How does a small binding domain hold a surface that is greasy in one place and charged a few residues away? That is the problem posed by glutaredoxin-related protein 5 from aphids, a mitochondrial protein whose family helps handle iron-sulfur clusters. The binder is a nanobody, a single antibody domain that reaches its target mainly through three loops, CDR1, CDR2 and CDR3. Every structure and every outcome below is computed, not measured in a laboratory, so whether any of these designs really binds is unknown. Residues are numbered sequentially along each chain as shown.

Target sequence: MTSLLRQMCNINKTTRISSLNIYKQFLCTKSDDPIQSHIGKLVKGNKIVVFMKGNPQAPRCGFSNAVVDILNIHKAKFEAHDVLVDENLRNGIKEFSNWPTIPQVFVDGEFIGGCDILLQLHRSGELDKILEKNNQEKPVA

Starting nanobody: EVQLVESGGGLVQAGESLRLSCAASGSIANIFWMGWYRQPPGKQREGVAAIDSGGGAIYAESVKGRFAISKANAKNTVYLQMNSLRPEDTAVYYCKVYTSEGPYWGQGTQVTVSS

Structure prediction before any mutation:
């Protein structure tokens, strides 16, 4: 049993990942957790993936509704996952992204923000670039 | 428990302008985003413009450069300045506000643009 106690991803315990323990916010050992693995597959399964309360046709909170509406105004196609139907998903996505709130938006597997960040990005004009660049061409690395 | 009252709609000719107003009242402290939607005759409701608490605005592509959204924080009022109106802008225009508890909608105001 590879429980959380043995693999202690939590900050307040030293793990067998010795001197890299301060590196843990980037390399959290939750990857062998079934819910973390599942979320990893979800965010890679579509170009734009949203974790929200409710669904795009019936958002269950105003922050989730705002994210859907921002994306629809930009005419972005996205996949949505309702965290209210699965508490493991709801808690798991917060750990996966290291972000405490819902909704959460991923583009090409990278977390780009929640409601507040998307609003800031649209204000600056950067959101169109993020959505178009990731939707139309692969990043040059 | 947010109430929204739209005003400023009416009949105008193509190329003219209108300014819509939406005044919010009630439990308004948690409003973080405000906007306008429209429903053309026989079509689904669509987003037009929205503005956040810091003044950041987003527009549907079909209205960019013609419409301008703004707000007066002291009045809890959002405005939509609609310039260079076209017959295809004919719709019922709805104000929408976003709170943590959910969205609230106004009753709508008719805008008709004749050729």
């Amino acid at each position: 049993m590879t429980s959380l106690l043995r693999q202690m991803c939590n900050i307040n315990k030293t793990t067998r990942i010795s001197s890299l323990n301060i590196y843990k916010q980037f390399l959290c050992t939750k990857s062998d957790d079934p819910i973390q693995s599942h979320i990893g597959k979800l965010v890679k399964g579509n170009k734009i993936v949203v974790f929200m309360k409710g669904n795009p046709q019936a958002p269950r909170c105003g922050f989730s509704n705002a994210v859907v509406d921002i994306l629809n105004i930009h005419k972005a196609k996205f996949e949505a996952h309702d965290v209210l139907v699965d508490e493991n998903l709801r808690n798991g996505i917060k750990e996966f992204s290291n972000w405490p709130t819902i909704p959460q938006v991923f583009v090409d597997g990278e977390f780009i923000g929640g409601c507040d960040i998307l609003l800031q990005l649209h204000r600056s004009g950067e959101l169109d670039k993020i959505l178009e660049k990731n939707n139309q061409e692969k990043p040059v690395a | 428990e947010v109430q929204l009252v739209e005003s400023g709609g009416g009949l105008v000719q193509a190329g003219e302008s209108l300014r819509l107003s939406c005044a919010a009242s009630g439990s308004i402290a948690n409003i973080f985003w405000m906007g306008w939607y429209r429903q053309p005759p026989g079509k689904q409701r669509e987003g037009v413009a929205a503005i956040d608490s810091g003044g950041g605005a987003i527009y549907a592509e079909s209205v960019k450069g013609r419409f301008a959204i703004s707000k007066a924080n002291a009045k809890n009022t959002v405005y939509l300045q609609m310039n260079s109106l076209r017959p295809e802008d004919t719709a019922v225009y709805y104000c929408k506000v976003y709170t943590s508890e959910g969205p609230y909608w106004g009753q709508g105001t008719q805008v008709t643009v004749s050729s």

The target site is mostly helical. Phe63, Ala66, Ile70 and Leu119 offer nonpolar surface; Asn65 and Asp69 add polarity and negative charge; His122 and Arg123 lie toward another edge. In the starting design, the binder's Phe32 and Trp33 (CDR1) cover the nonpolar part, Ile58 (CDR2) reaches Ile73, His74 and His122, and Lys96 and Tyr98 (CDR3) engage Asn65 and Asp69. This design is the first incumbent.

## Mutant 1: p.Phe32Leu with p.Tyr98Phe

Two swaps arrive together. Phe32, in CDR1, lies against the target's Gly62, Phe63, Ala66, Cys115 and Leu119. Tyr98, in CDR3, packs against Asn65, Ala66 and Asp69 and hydrogen-bonds to Asp69.

If the binder takes on this pair, its engagement with the target will likely be severely impaired. The incumbent stays. The model finds no reliable placement for either new side chain. Leucine lacks an aromatic ring and phenylalanine lacks tyrosine's hydroxyl, so either loss may matter; the pair cannot say which dominates.

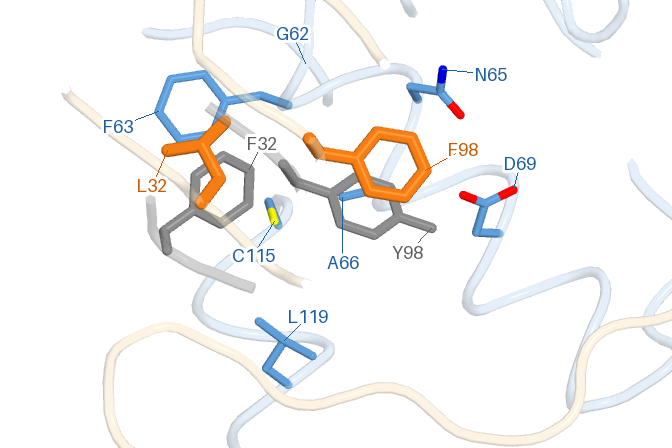
Binder swaps p.Phe32Leu and p.Tyr98Phe, old side chains gray and new ones orange, with target residues Gly62, Phe63, Asn65, Ala66, Asp69, Cys115 and Leu119 in blue. Throughout, dashed lines are the polar contacts of just the one model drawn; the discussion ignores those that don't recur across predictions.

## Mutant 2: p.Asp52Asn

Asp52 sits in CDR2, where it only grazes the target's Leu119 and Arg123. The swap to asparagine keeps a similar size but removes the negative charge.

Following p.Asp52Asn, the target is predicted to be bound far worse than by the incumbent, which stays in place. No trustworthy pose emerges for Asn52. Losing a negative charge close to the positive Arg123 is a plausible cause, though so light a contact hardly accounts for so large a drop.

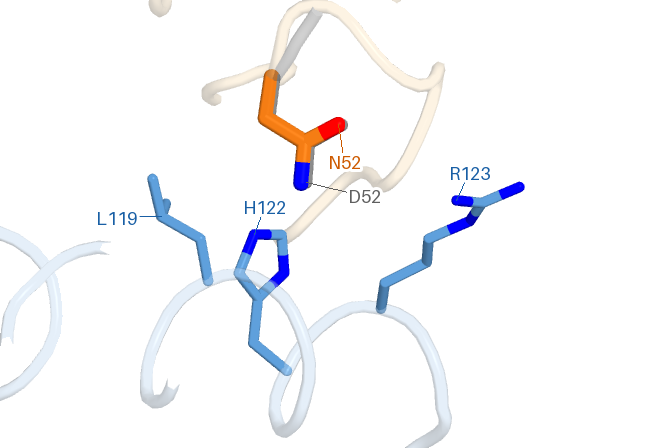
Binder swap p.Asp52Asn laid onto the earlier design's pose, near target residues Leu119, His122 and Arg123.

## Mutant 3: p.Pro103Ala

Pro103, late in CDR3, packs against the target's Asn65. Alanine is smaller and lacks proline's ring, which restrains the backbone.

The model says p.Pro103Ala greatly strengthens the interface with the target. The swap is carried forward, and the design with Ala103 becomes the incumbent. Ala103 still packs against Asn65, so the listed contacts do not explain the gain. Relief from proline's backbone restraint is one possibility, no more.

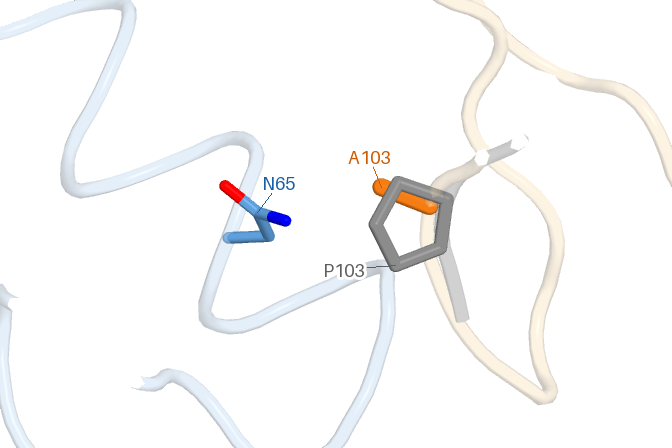
Binder swap p.Pro103Ala beside target residue Asn65.

## Mutant 4: p.Tyr98Phe with p.Ala103Pro

This mutant restores proline at 103 and removes the hydroxyl at 98. In the incumbent, Ala103 packs against Asn65, while Tyr98 packs against Asn65, Ala66 and Asp69 and hydrogen-bonds to Asp69.

Summed up in a word, the pair is predicted to be worse, and by a wide margin. The incumbent keeps Tyr98 and Ala103. Neither new residue has a dependable pose. Since the second swap simply reverses mutant 3, a large loss is expected from it alone; what Phe98 adds cannot be read here.

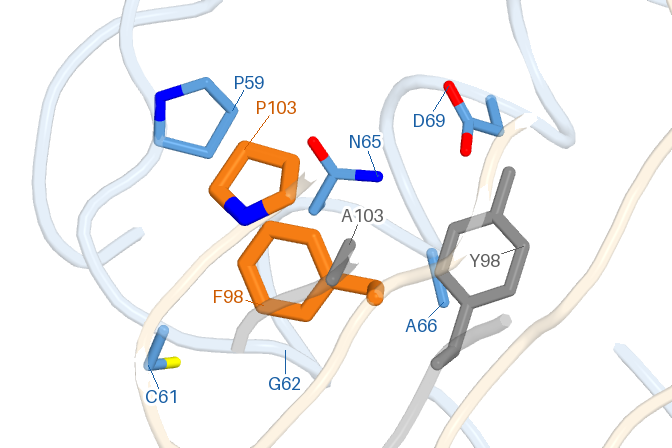
Binder swaps p.Tyr98Phe and p.Ala103Pro near target residues Pro59, Cys61, Gly62, Asn65, Ala66 and Asp69.

## Mutant 5: p.Phe32Met

Phe32 again, now alone. It rests on Gly62, Phe63, Ala66, Cys115 and Leu119 of the target, and methionine replaces its flat ring with a flexible, nonpolar chain.

The computed verdict on p.Phe32Met is sharply reduced binding, and the incumbent is unchanged. Met32 cannot be placed with confidence. Methionine is greasy too, so the likely shortfall is the missing aromatic ring.

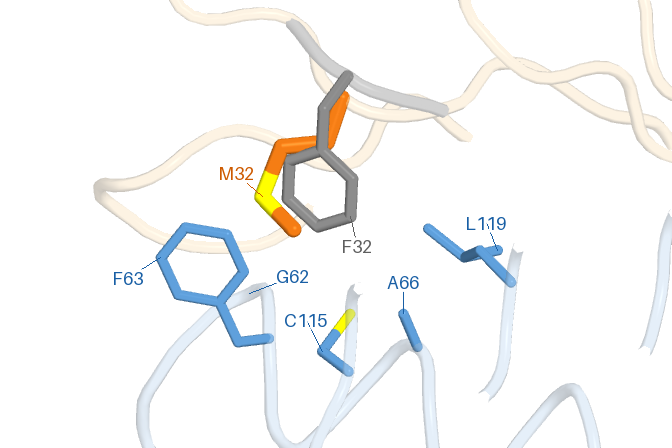
Binder swap p.Phe32Met laid onto the earlier design's pose, with target residues Gly62, Phe63, Ala66, Cys115 and Leu119.

## Mutant 6: p.Gly102Arg

Gly102, in CDR3, makes only slight contact with the target's Cys61 and Gly62. Arginine brings a long, positively charged side chain.

If the binder takes on p.Gly102Arg, its engagement with the target will likely be preserved. With no clear gain, the incumbent keeps Gly102. Arg102 lightly touches Gly62 alone, while the binder's Ser100 gains a backbone-to-backbone hydrogen bond with Gly62. The new charge has no acidic partner among its contacts, which may be why it earns little.

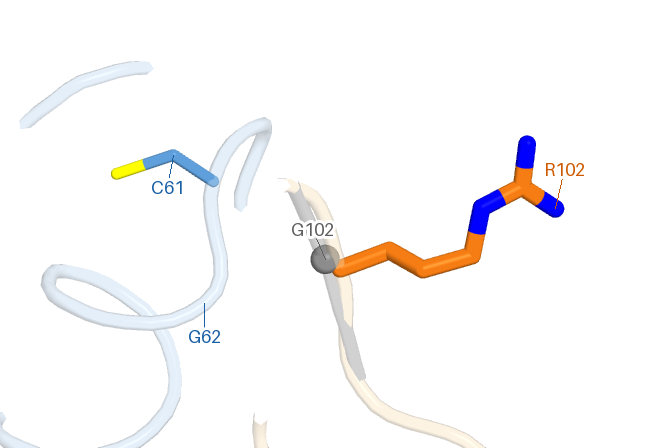
Binder swap p.Gly102Arg near target residues Cys61 and Gly62.

## Mutant 7: p.Phe32Tyr

The swap keeps an aromatic ring at 32 and adds a hydroxyl. The old phenylalanine packs against Gly62, Phe63, Ala66, Cys115 and Leu119.

Following p.Phe32Tyr, the target is predicted to be bound far worse than by the incumbent, which retains Phe32. Tyr32 has no well-supported pose. The added polar group probably sits poorly against a largely nonpolar surface, suggesting that a ring alone is not enough.

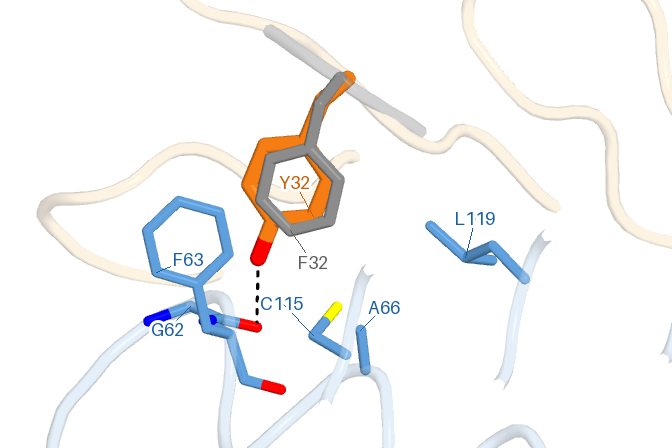
Binder swap p.Phe32Tyr beside target residues Gly62, Phe63, Ala66, Cys115 and Leu119.

## Mutant 8: p.Ile58Ser with p.Tyr98Leu

Ile58, in CDR2, packs against the target's Ile73, His74 and His122. Tyr98 packs against Asn65, Ala66 and Asp69 and hydrogen-bonds to Asp69. One swap trades a greasy side chain for a small polar one; the other trades a polar aromatic for a greasy chain.

The model says this pair severely weakens the interface with the target. The incumbent stands. Neither replacement is placed reliably. Serine offers less nonpolar surface and leucine cannot hydrogen-bond through its side chain, but the two effects remain entangled.

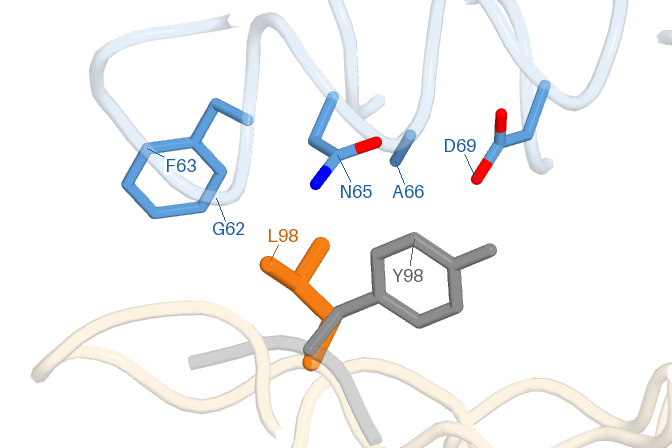
Binder swap p.Tyr98Leu laid onto the earlier design's pose, with target residues Gly62, Phe63, Asn65, Ala66 and Asp69.

## Mutant 9: p.Phe32Gly

Here the side chain that covers Gly62, Phe63, Ala66, Cys115 and Leu119 is removed altogether.

In a word, p.Phe32Gly is predicted to be worse, again by a large margin, and Phe32 remains in the incumbent. The model offers no secure pose for Gly32. Glycine has no side chain with which to cover the nonpolar patch, a likely reason for the loss.

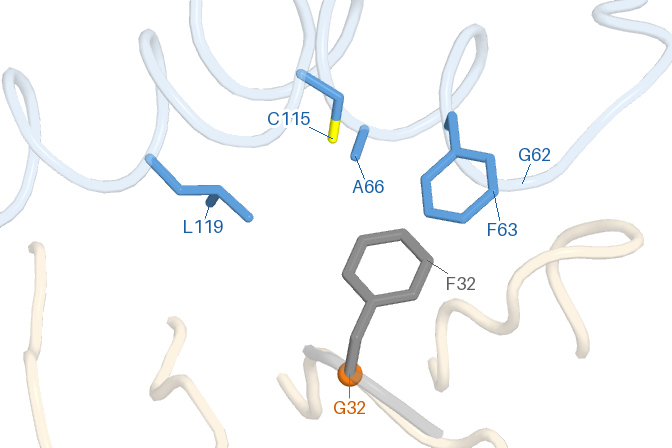
Binder swap p.Phe32Gly laid onto the earlier design's pose, with target residues Gly62, Phe63, Ala66, Cys115 and Leu119.

## Mutant 10: p.Phe32Tyr with p.Gly102Arg

Two earlier swaps are now combined. Phe32 packs against Gly62, Phe63, Ala66, Cys115 and Leu119; Gly102 just brushes Cys61 and Gly62.

The computed verdict on the pair is severely reduced binding, and the incumbent holds. Both new residues lack a confident placement. Tyr32 alone was predicted to do comparable harm and Arg102 alone to change little, so the tyrosine's hydroxyl is again the likelier problem, and the arginine does not rescue it.

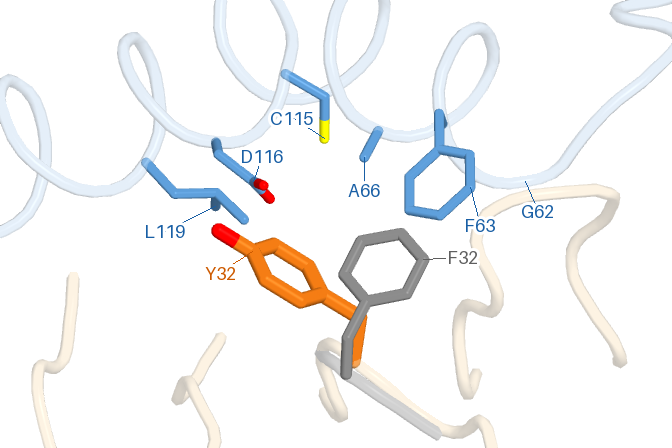
Binder swap p.Phe32Tyr laid onto the earlier design's pose, with target residues Gly62, Phe63, Ala66, Cys115, Asp116 and Leu119.

## Mutant 11: p.Gly54Glu with p.Gly102Arg

Gly54, in CDR2, scarcely meets the target's Arg123, and Gly102 scarcely meets Cys61 and Gly62. The swaps add a negative side chain at 54 and a positive one at 102.

If the binder takes on both swaps, its engagement with the target will likely be enhanced, by a plain margin. Both are carried forward, joining Ala103 in the new incumbent. Glu54 now packs against Arg123, while Arg102 still makes only light contact with Cys61 and Gly62. The backbone of Ala57 gains a hydrogen bond to His122, and Ser100 gains a backbone-to-backbone one with Gly62. Opposite charges at Glu54 and Arg123 may help; Arg102 alone was neutral, but Glu54 was never tried alone.

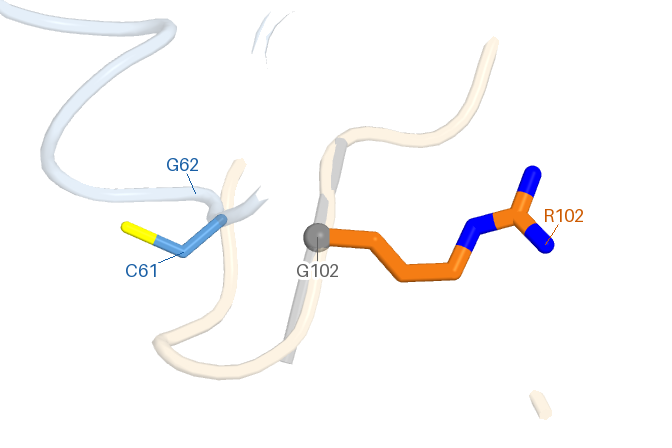
Binder swap p.Gly102Arg near target residues Cys61 and Gly62.

## Mutant 12: p.Ala29Ser

Ala29, in CDR1, has no steady contact with the target. Serine adds one small polar group.

Following p.Ala29Ser, the target is predicted to be bound about as well as by the incumbent, which keeps Ala29. Ser29 makes no steady contact either, so a small change away from the interface plausibly has little to act on.

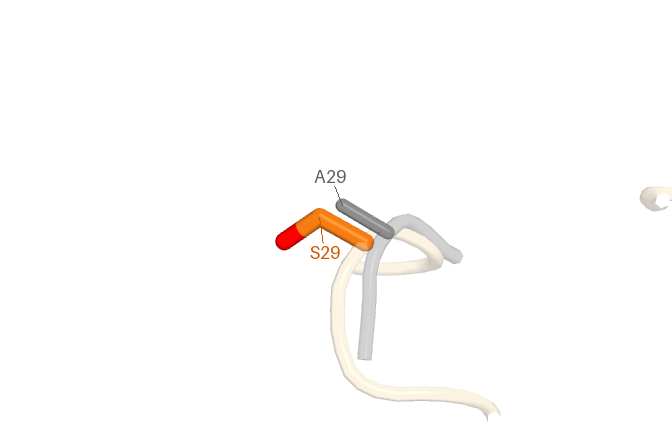
Binder swap p.Ala29Ser, with no target residue close enough to be drawn.

## Mutant 13: p.Lys96Leu

Lys96, in CDR3, hydrogen-bonds to the target's Asn65 and forms a salt bridge with Asp69. Leucine is nonpolar and uncharged.

The model says p.Lys96Leu drastically weakens the interface with the target. Lys96 stays in the incumbent. No reliable pose is found for Leu96, which cannot replace the lysine's charge opposite Asp69, the probable root of the loss.

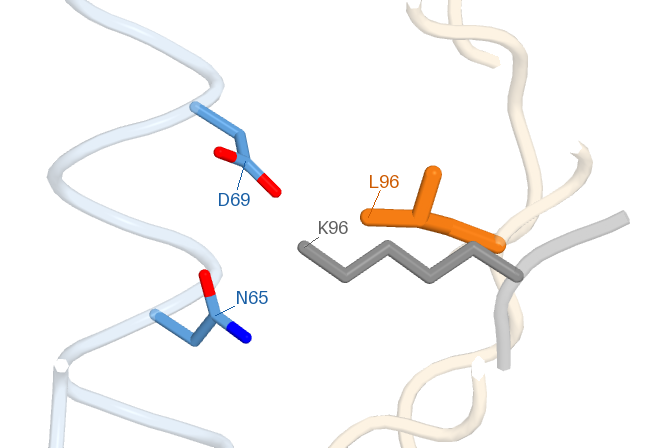
Binder swap p.Lys96Leu beside target residues Asn65 and Asp69.

## Mutant 14: p.Tyr98Gln with p.Ser100Trp

Tyr98 packs against Asn65, Ala66 and Asp69 and hydrogen-bonds to Asp69. Ser100 packs against Phe63 and shares a backbone-to-backbone hydrogen bond with Gly62. Glutamine is polar but not aromatic; tryptophan is far bulkier than serine.

In a word, the pair is predicted to be worse, and heavily so. The incumbent persists. Gln98 packs against Gly62 and Asn65 and hydrogen-bonds to Asn65, but loses Ala66 and Asp69. Trp100 keeps its backbone bond without the packing on Phe63. Elsewhere, the binder's Trp33 gains a hydrogen bond to Asp69, and its Glu46 a salt bridge with Lys75. These gains apparently do not compensate, perhaps because the aromatic ring at 98 is gone, though Trp100 may share the blame.

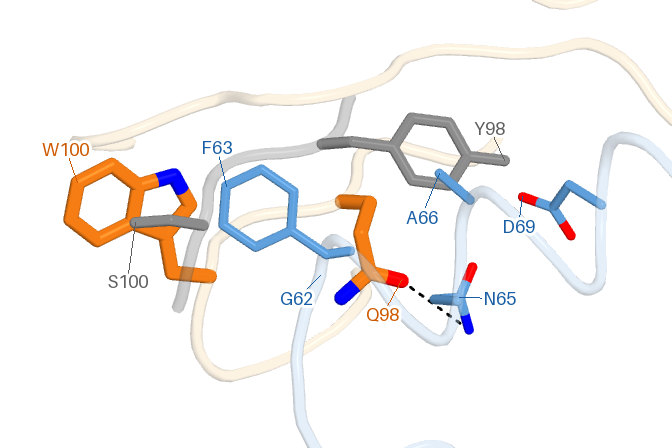
Binder swaps p.Tyr98Gln and p.Ser100Trp near target residues Gly62, Phe63, Asn65, Ala66 and Asp69.

## Mutant 15: p.Tyr98Arg

Tyr98 is replaced alone, by a long, positive side chain. The tyrosine packs against Asn65, Ala66 and Asp69 and hydrogen-bonds to Asp69, whose negative charge might seem to invite arginine.

The computed verdict on p.Tyr98Arg is greatly reduced binding, so the incumbent keeps its tyrosine. Arg98 has no dependable pose. Charge attraction evidently does not stand in for what tyrosine offers, plausibly its aromatic surface.

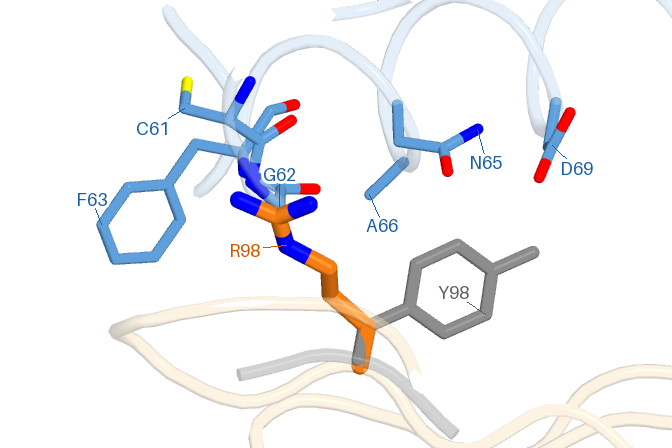
Binder swap p.Tyr98Arg laid onto the earlier design's pose, with target residues Cys61, Gly62, Phe63, Asn65, Ala66 and Asp69.

## Mutant 16: p.Asp52Gly with p.Tyr98Leu

In the present incumbent, Asp52 packs against Arg123 and forms a salt bridge with it. Tyr98 packs against Asn65, Ala66 and Asp69 and hydrogen-bonds to Asp69. Both side chains give way to ones that can do neither polar job.

If the binder takes on this pair, its engagement with the target will likely be badly impaired. The incumbent remains. Gly52 has no steady contact, and Leu98 retains Asn65 and Ala66 but loses Asp69. Trp33 gains a hydrogen bond to Asp69 while no longer packing against it. The lost salt bridge and the lost tyrosine bond both probably contribute, in unknown shares.

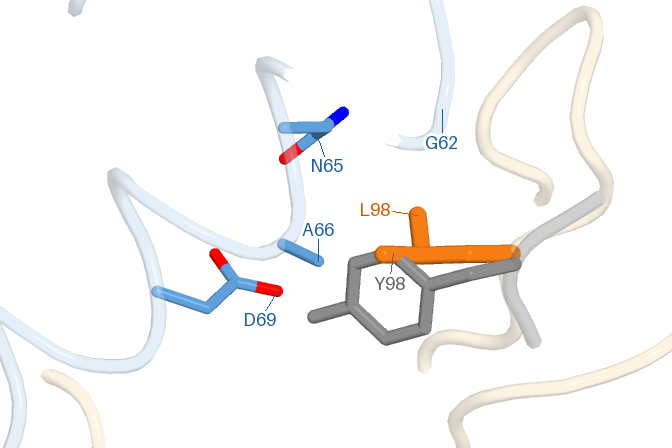
Binder swap p.Tyr98Leu near target residues Gly62, Asn65, Ala66 and Asp69.

## Mutant 17: p.Tyr98Phe

This swap, seen before only in company, now stands alone. It keeps the ring at 98 and removes the hydroxyl from a tyrosine that packs against Asn65, Ala66 and Asp69 and hydrogen-bonds to Asp69.

Following p.Tyr98Phe, the target is predicted to be bound worse than by the incumbent, a plain loss. Tyr98 is retained. Phe98 keeps all three packing contacts but not the hydrogen bond, and the salt bridge between Lys96 and Asp69 disappears as well. Trp33 trades packing on Asp69 for a hydrogen bond to it and also packs against His122, to which Gly56 adds a backbone hydrogen bond. The missing hydroxyl is the likely source of the loss.

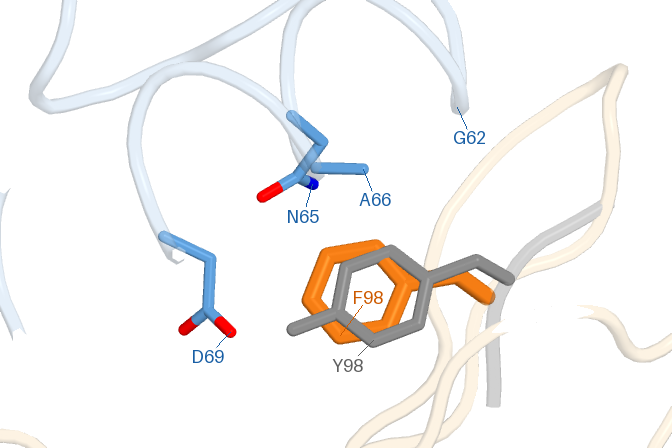
Binder swap p.Tyr98Phe near target residues Gly62, Asn65, Ala66 and Asp69.

## The best design and what this target wants

The overall best is the design from mutant 11, carrying p.Gly54Glu, p.Gly102Arg and p.Pro103Ala. It is predicted to be far better than the starting nanobody, with moderate confidence in its modelled interface.

Final nanobody: EVQLVESGGGLVQAGESLRLSCAASGSIANIFWMGWYRQPPGKQREGVAAIDSEGGAIYAESVKGRFAISKANAKNTVYLQMNSLRPEDTAVYYCKVYTSERAYWGQGTQVTVSS

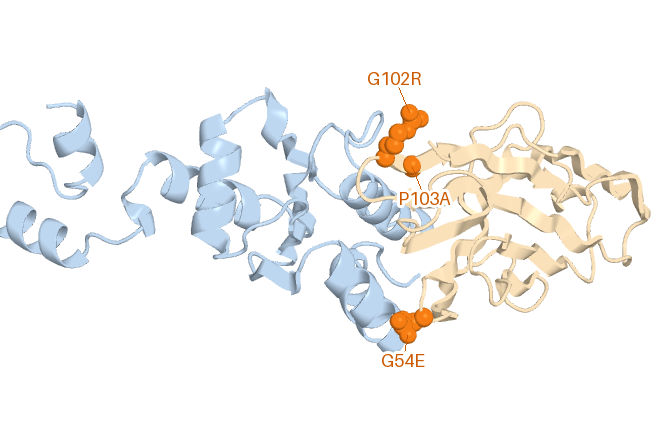
The whole final complex, target pale blue and binder pale orange, with the side chains that differ from the start as orange spheres.

The predictions favor a binder that matches each part of this surface with its own chemistry. Against Gly62, Phe63, Ala66, Cys115 and Leu119, position 32 wants phenylalanine: aromatic and without a polar group. Methionine, tyrosine and glycine each fail there alone, and leucine fails in company.

Around Asn65 and Asp69, the predictions favor tyrosine at 98, which supplies both a ring and a hydroxyl. Phenylalanine keeps the packing and still loses ground; arginine fares much worse. Leucine and glutamine also fail, though only in pairs. Beside it, position 96 wants a positive charge facing Asp69, and greasy leucine is best avoided.

Toward Arg123, negative charge looks useful. Asp52 should stay, since asparagine alone is predicted to be costly. Glu54 is promising, but its benefit was seen only together with Arg102. Ile58 suits the neighborhood of Ile73, His74 and His122, yet its one replacement, serine, was tested only alongside a change at 98.

At 103, alanine is strongly favored over proline for reasons the contacts do not reveal. Positions 29 and 102 appear tolerant of the single swaps tried. The safest course is to hold Phe32, Asp52, Lys96 and Tyr98 fixed and to explore at the edges.